# Mutating a Minibinder Against a Ferredoxin Subunit

The target was the ferredoxin subunit of a nitrite reductase or ring-hydroxylating dioxygenase.

Target sequence: MSIFKAILGICETKPLAEAAWERRDGKVTIDLKAAPQLAAKGGGVYLRGKGLTKPVLVVRGDDNKLYAYENSCTHGHRKIDPVPGEGKLKCCSVNHSTFSYDGKPLSGPAKHDIKRYEVRENGGRLEIKIV

Starting binder sequence: QSAKEKERIFIKLMGQLVPLYLKFDILVLKKDDDEPPSPELAKTMKKMIKVKKKFIRKLPDSEYVEDFKDHIVEFEQMLQ

The two are predicted to dock like this:
């Protein structure tokens, strides 16, 4: 990792290719075959663009379940990464707010839950209700 | 633009950003989640936006460009 990425608080998660997902009628749908980052526990991607007000973080939890969140720390509005093997999420700032998979703050300066979206996996696709 | 010239620009602009980030991190830690940014924090964030926009213009092929575009949006949302 570049020392500048650490200073700038740049997350490890990367944007998912636009071809791998769609937005329609208040829902986001991801083709899981086109998102290999979500195959392994502790993996993650984020979605941006296509009219999203804020990016959407998608994580394969250590429990092997898929989770989706508004990708914005409730303290400093920076992006969030999964912490593989620790069952939690972290804000990518030096202040290190952490959150449970339910989105509840666990440590650090954040006081409010991150917004969690309902998800449903069906036939190799992940549906995320963002409205 | 030569590789050496791009490196000089990169170092110069990162040299401007690093001190701003140190100040930003101190000020943001003092901020309550439910309050707008202080005048000093807002001023610091506006300076960071300005440097990031210059970085994007001068070094459009840098690996940092997409992150800086996101940061500008995030900072602008926080400043509203």
């Amino acid at each position: 990792m570049s020392i500048f990425k650490a200073i700038l608080g740049i997350c490890e998660t990367k944007p998912l290719a636009e071809a791998a997902w769609e937005r329609r009628d208040g829902k986001v749908t991801i083709d899981l075959k086109a998102a290999p980052q979500l195959a392994a526990k502790g993996g993650g991607v984020y979605l941006r663009g296509k009219g999203l007000t804020k990016p959407v973080l998608v994580v394969r939890g250590d429990d092997n379940k898929l989770y989706a969140y508004e990708n914005s720390c409730t303290h400093g509005h920076r992006k969030i990464d999964p912490v593989p093997g620790e069952g939690k999420l972290k804000c990518c700032s030096v202040n290190h707010s952490t959150f449970s998979y339910d989105g509840k703050p666990l440590s650090g300066p954040a006081k409010h839950d991150i917004k969690r979206y309902e998800v449903r996996e069906n036939g190799g696709r992940l549906e995320i209700k963002i409205v | 633009q030569s590789a050496k010239e791009k490196e000089r620009i990169f170092i110069k602009l990162m040299g401007q950003l690093v001190p701003l980030y140190l100040k930003f991190d101190i000020l943001v830690l003092k901020k309550d989640d439910d309050e707008p940014p202080s005048p000093e924090l807002a001023k610091t964030m506006k300076k960071m936006i300005k440097v990031k926009k210059k970085f994007i213009r001068k070094l459009p092929d840098s690996e940092y460009v997409e992150d800086f575009k996101d940061h500008i949006v995030e900072f602008e949302q926080m400043l509203q």

All structures and binding outcomes described here were predicted by computation rather than measured.

## 1. I11M

Predicted engagement of the target by the I11M variant intensified. In binder helix 1, I11 had made no consistent contact, whereas methionine reached F4 on a target helix. The longer, flexible side chain probably covered more of that aromatic ring. This variant became the working design.

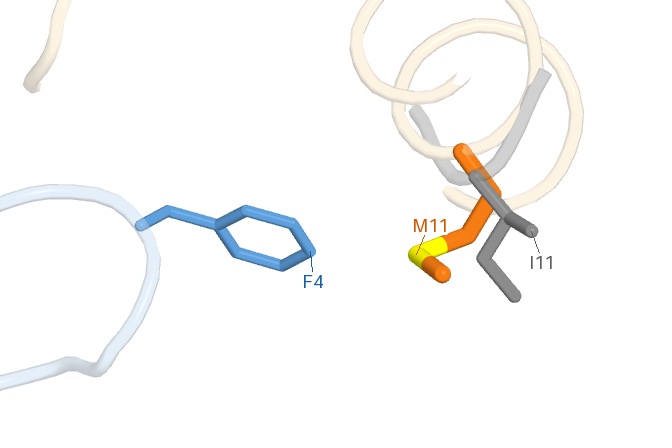
I11M beside target F4, with the old side chain in gray, the new one in orange and the target in blue. Here and below, any dashes link polar atoms that lie close in one sampled model; the discussion ignores those that don't recur across predictions.

## 2. D25A

After D25A, the binder was predicted to hold the target about as tightly as the working design did. Alanine in helix 1 kept the backbone hydrogen bond to target N95 but lost the salt bridge to R78 and the contact with V94. Binder E74 and F75 took up contacts with target R78, perhaps compensating. D25 was retained.

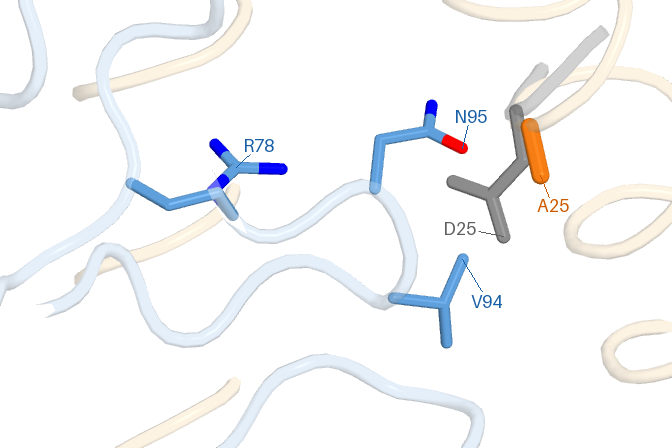
D25A with target R78, V94 and N95.

## 3. L29F

L29F left the modelled stability of the complex essentially unchanged. Leucine, late in helix 1, had rested against target loop residues N95 and P109, while phenylalanine kept only N95. The larger ring offered no apparent advantage, and L29 stayed.

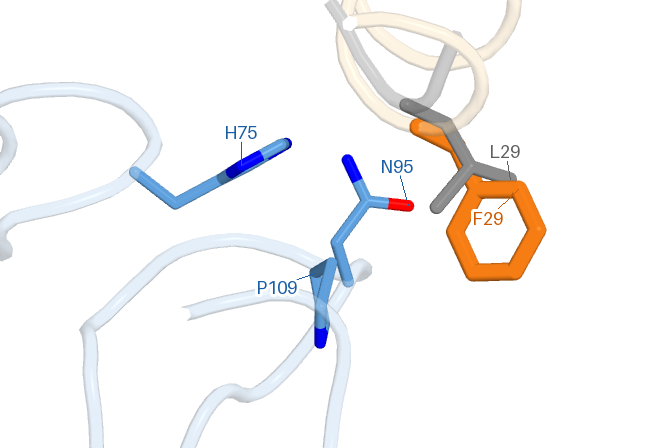
L29F with target H75, N95 and P109.

## 4. K58E

With K58E introduced, predicted affinity held steady. Neither residue at this helix 2 position made a lasting target contact, which may explain why charge reversal was tolerated, although binder D34 lost its packing against target H112. The mutation was not kept.

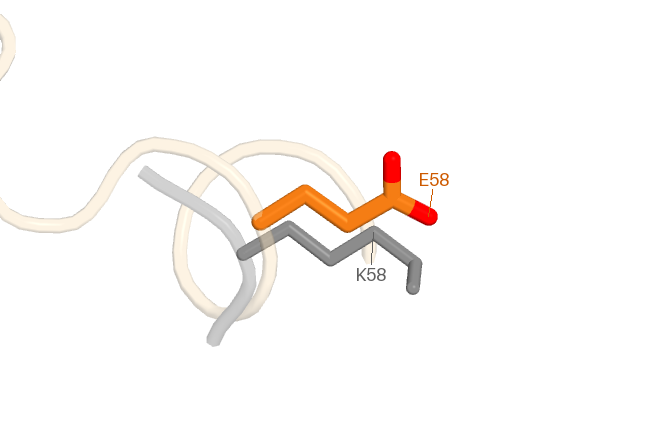
K58E, with no target residue close enough to draw.

## 5. M78L

Computed engagement by the M78L variant remained about the same. Both side chains lay against target H77 from helix 3, suggesting that either hydrophobic residue could serve. Elsewhere, among other shifts, binder D67 replaced E74 in a salt bridge to target K79. M78 was retained.

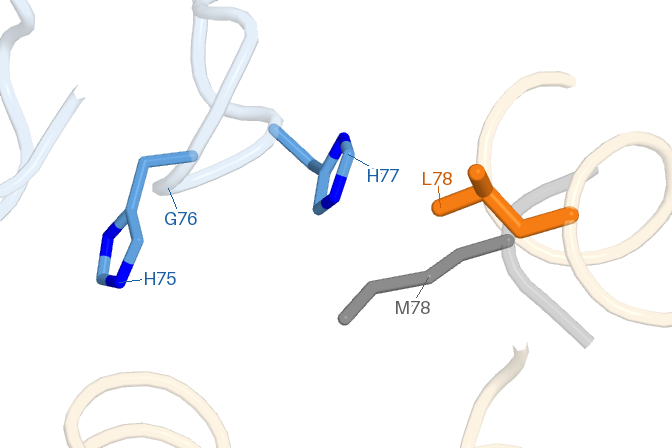
M78L with target H75, G76 and H77.

## 6. V18A+K23E+L29N

After V18A+K23E+L29N, all in helix 1, the binder was expected to hold the target more loosely than the working design did. V18 had touched target F4 and I7, but alanine only grazed I7. N29 exchanged leucine's packing against target N95 and P109 for a hydrogen bond to H75, while position 23 stayed off the interface. Binder D25 and V28 also lost backbone hydrogen bonds to the target.

Reduced nonpolar contact was a plausible cause, though no single mutation could be blamed. The set was discarded.

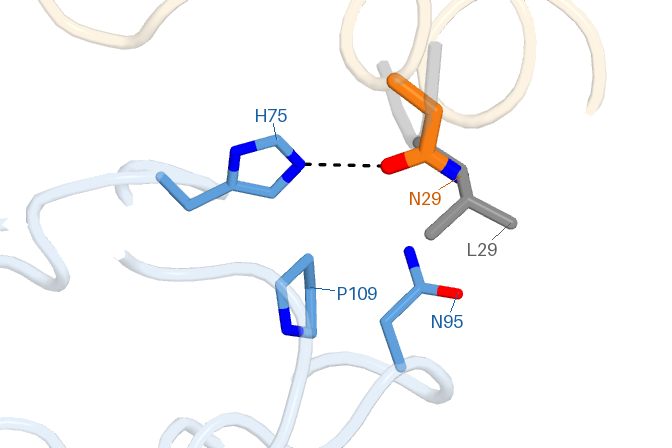
L29N with target H75, N95 and P109.

## 7. M11Y

M11Y made little difference to the predicted stability of the complex. Tyrosine met target F4 as methionine had, suggesting that reaching this ring mattered more than being aromatic. The working design kept M11.

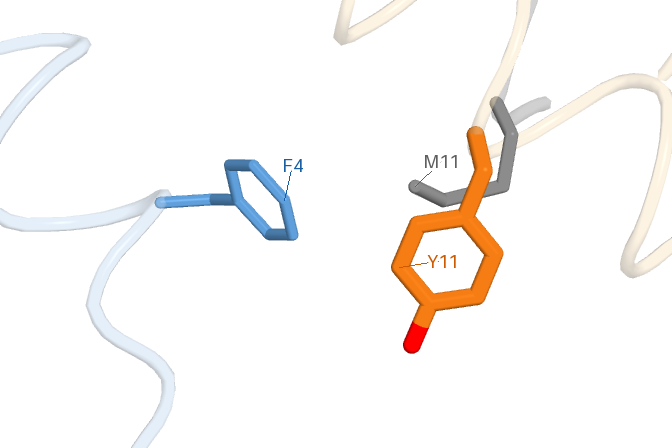
M11Y beside target F4.

## 8. P19V+K23R+K58E

With P19V+K23R+K58E introduced, computed affinity stayed level. Positions 19 and 23 in helix 1 and position 58 in helix 2 had no persistent target contacts before or after. The mutations could have been individually neutral or could have offset one another, and the set was not adopted.

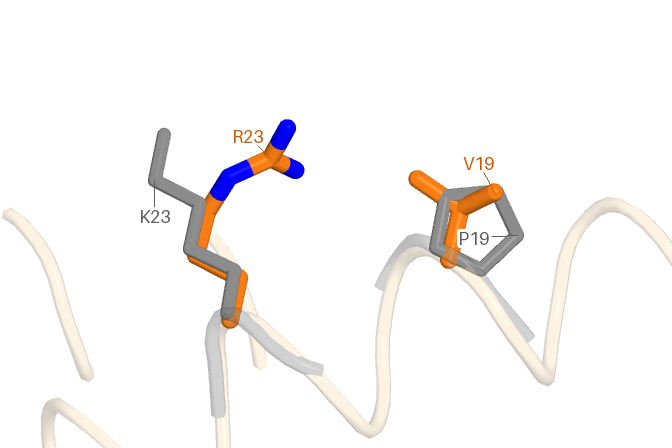
P19V and K23R, with no target residue close enough to draw.

## 9. D70E

Modelled engagement by the D70E variant persisted largely unchanged. The longer acid in helix 3 preserved the salt bridges to target R48 and K79, shifted its packing from K79 to Y46 and R48, and added a hydrogen bond to Y46. The shared negative charge seemed more important than the extra reach. D70 stayed.

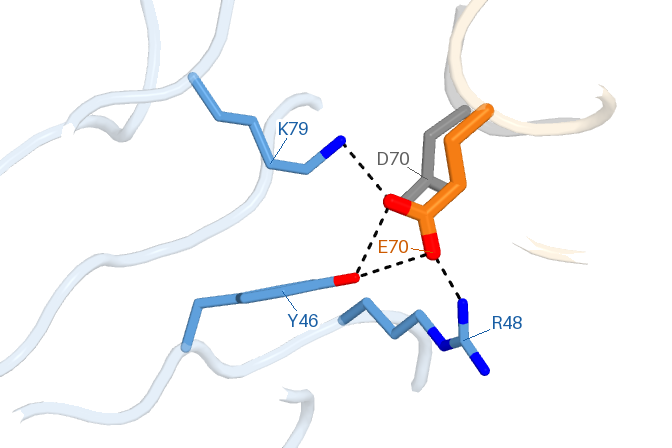
D70E with target Y46, R48 and K79.

## 10. F68L

After F68L, the binder was predicted to grip the target far more tightly than the working design did. F68 in helix 3 had pressed against target L8, which the smaller leucine merely brushed, so the direct contact did not explain the gain.

In helix 1, however, binder Y21, L22 and V28 gained contacts with target R78, I7 and H75, respectively. Removing the bulky ring may have let that helix settle closer, outweighing the loss of salt bridges from binder E66 and E74 and of H71's contact with target I10. F68L joined I11M in the working design.

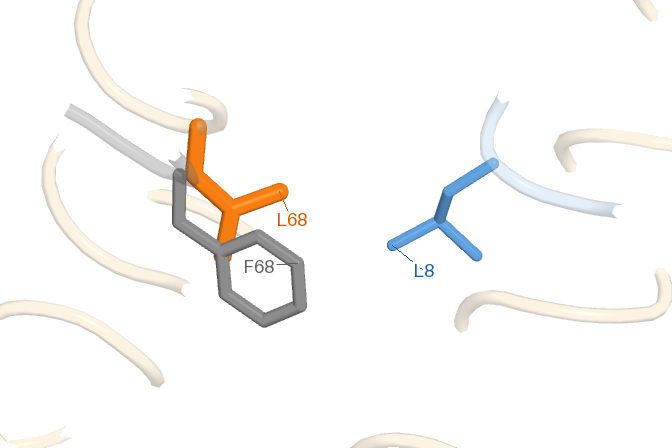
F68L beside target L8.

## 11. P19V

P19V greatly destabilized the modelled complex. Neither proline nor valine made steady contact with the target, yet the contacts just gained by binder Y21, L22 and V28 disappeared. New ones, including a salt bridge from binder E66 to target R48, evidently did not compensate.

Proline can bend a helix, and that shape may have mattered in the L68 design. The same mutation had been tolerated in variant 8, where F68 was still present and K23R and K58E accompanied it, so its effect appeared to depend on context. P19 was retained.

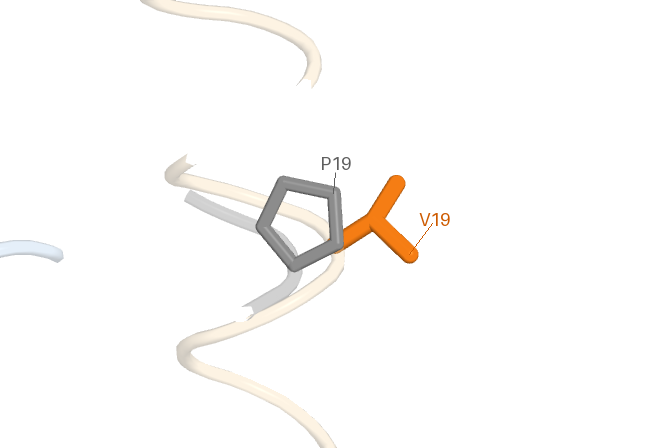
P19V, with no target residue close enough to draw.

## 12. Y64R+E66W+D67F

With Y64R+E66W+D67F introduced into helix 3, predicted affinity fell sharply. Y64 had hydrogen-bonded to target S2 and nestled among F4, K5, L8 and I10, whereas arginine found no stable partner. W66 kept the contact with target R48 and added P15 and Y46. F67 still touched target I10 but could not form aspartate's salt bridge to K79.

Binder E63 and E74 also lost salt bridges to target K5 and K54. Placing a charge at a largely nonpolar patch and removing acids near basic residues could both have contributed. The set was rejected.

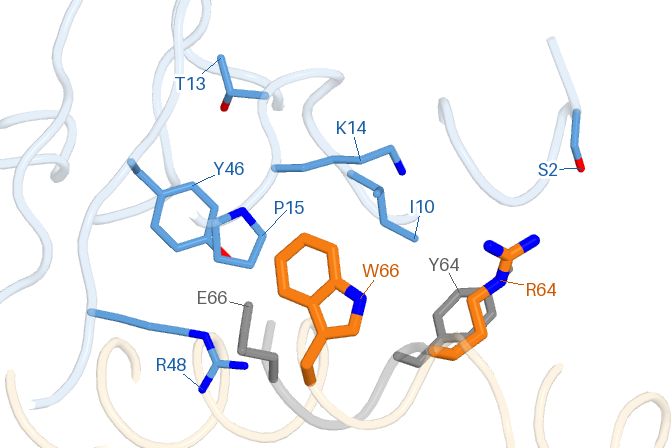
Y64R and E66W with target residues including S2, I10, P15, Y46 and R48.

## 13. K46R

Predicted engagement by the K46R variant was about equal to that of the working design. This helix 2 substitution preserved positive charge at a position with no regular target contact in either form. It was not carried forward.

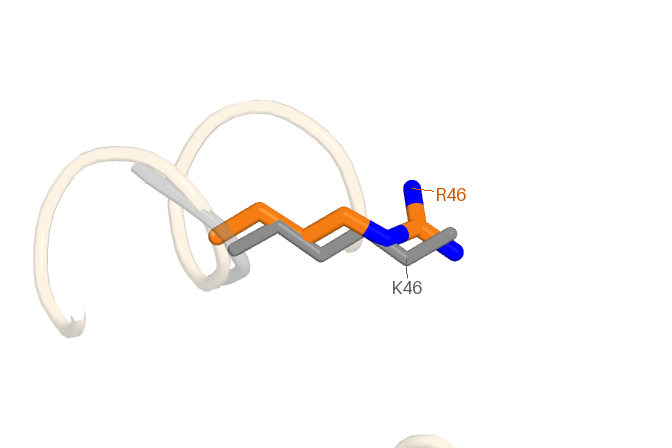
K46R, with no target residue close enough to draw.

## 14. K23R+M45I+K52Q

After K23R+M45I+K52Q, the binder was computed to hold the target more tightly than the working design did. Position 23 in helix 1 and positions 45 and 52 in helix 2 remained off the interface, although binder H71 gained a contact with target R78. The contacts did not clearly explain the improvement, and no mutation could be credited alone. All three entered the working design.

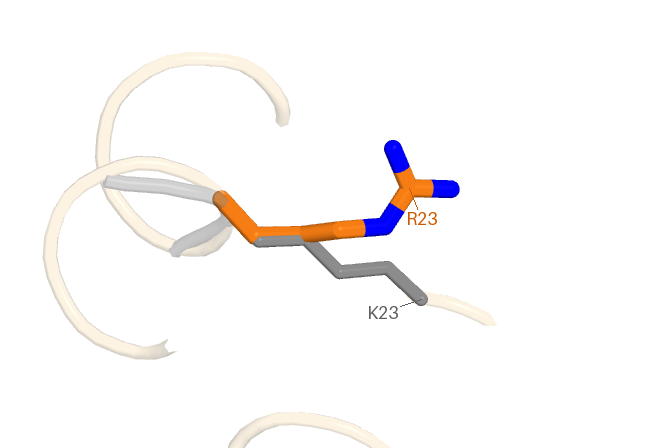
K23R, with no target residue close enough to draw.

## 15. V18W+F24D+L29T

V18W+F24D+L29T, all in helix 1, strongly destabilized the predicted complex. W18 kept valine's contacts with target F4 and I7, but D24 lost phenylalanine's contact with R78 and formed no salt bridge in its place. T29 left target N95 and P109 to hydrogen-bond with the backbone of T74.

As in variant 6, binder D25 and V28 lost their backbone hydrogen bonds, suggesting that this end of the helix had been unseated. The individual effects could not be separated, and none of the mutations was kept.

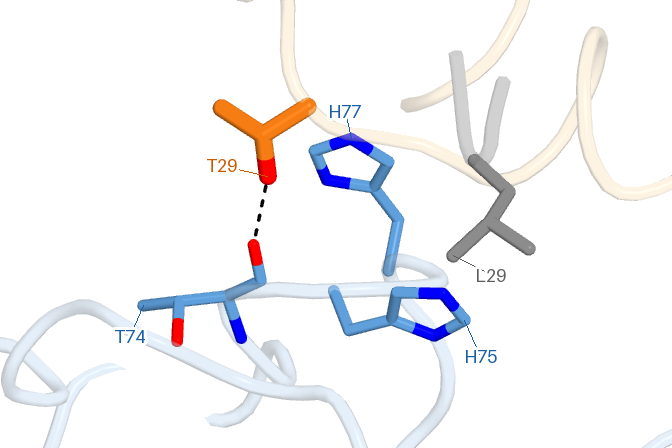
L29T with target T74, H75 and H77, with the old binder superimposed on the new pose.

## 16. F24W+L29K+D33T

With F24W+L29K+D33T introduced, expected affinity fell. In helix 1, W24 contacted target G76 and H77 instead of R78, while K29 kept target P109 but traded N95 for H75. In the following loop, D33 had touched target H75 and H112 and hydrogen-bonded to the backbone of K111, whereas threonine only skimmed H112.

Binder D25 rearranged its contacts, and V28 again lost its backbone hydrogen bond to target H75. Together the mutations probably fitted these target loops less well, and they were dropped.

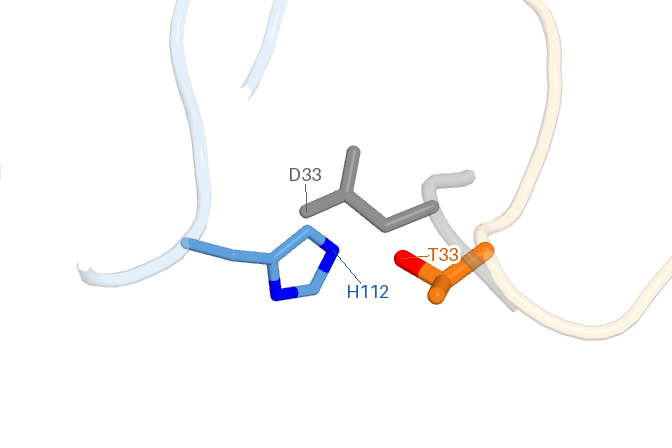
D33T beside target H112, with the old binder superimposed on the new pose.

## The final design and what the predictions favored

The best design was variant 14, carrying I11M+K23R+M45I+K52Q+F68L. It was predicted, with a confidently modelled interface, to bind far better than the starting binder.

Final binder sequence: QSAKEKERIFMKLMGQLVPLYLRFDILVLKKDDDEPPSPELAKTIKKMIKVQKKFIRKLPDSEYVEDLKDHIVEFEQMLQ

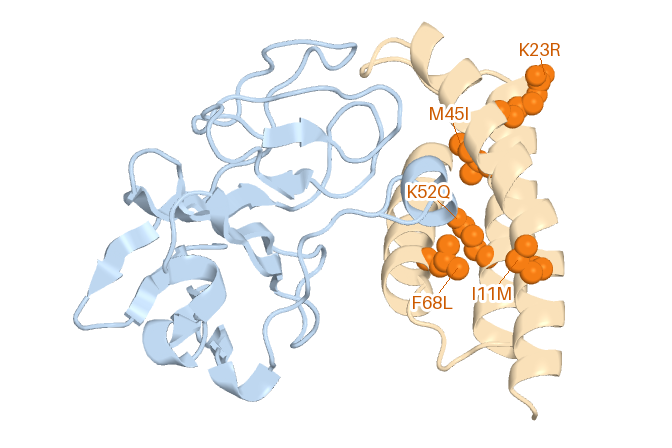
The final complex, with the target in pale blue, the binder in pale orange and side chains that differ from the start as orange spheres.

The predictions favored nonpolar coverage of target F4, I7, L8 and I10, supplied by binder F10, M11, M14, V18, Y21, L22 and Y64. Position 11 did best with a side chain long enough to reach target F4, whether methionine or tyrosine. Larger was not always better, since leucine far outperformed phenylalanine at position 68.

Acidic binder residues E63, D67, D70 and E74 complemented target K5, R48, K54 and K79, and either acid served at position 70. Against the target loops bearing H75, H77, R78, N95, P109 and H112, the favored binder placed aromatic F24, hydrophobic residues at 28, 29 and 78, and aspartates at 33 and 34.

The predictions argued against replacing binder P19 with valine once L68 was present. They also disfavored variants with a polar or charged residue at 29, and the joint replacement of Y64, E66 and D67, although these last two warnings rested on combined mutations.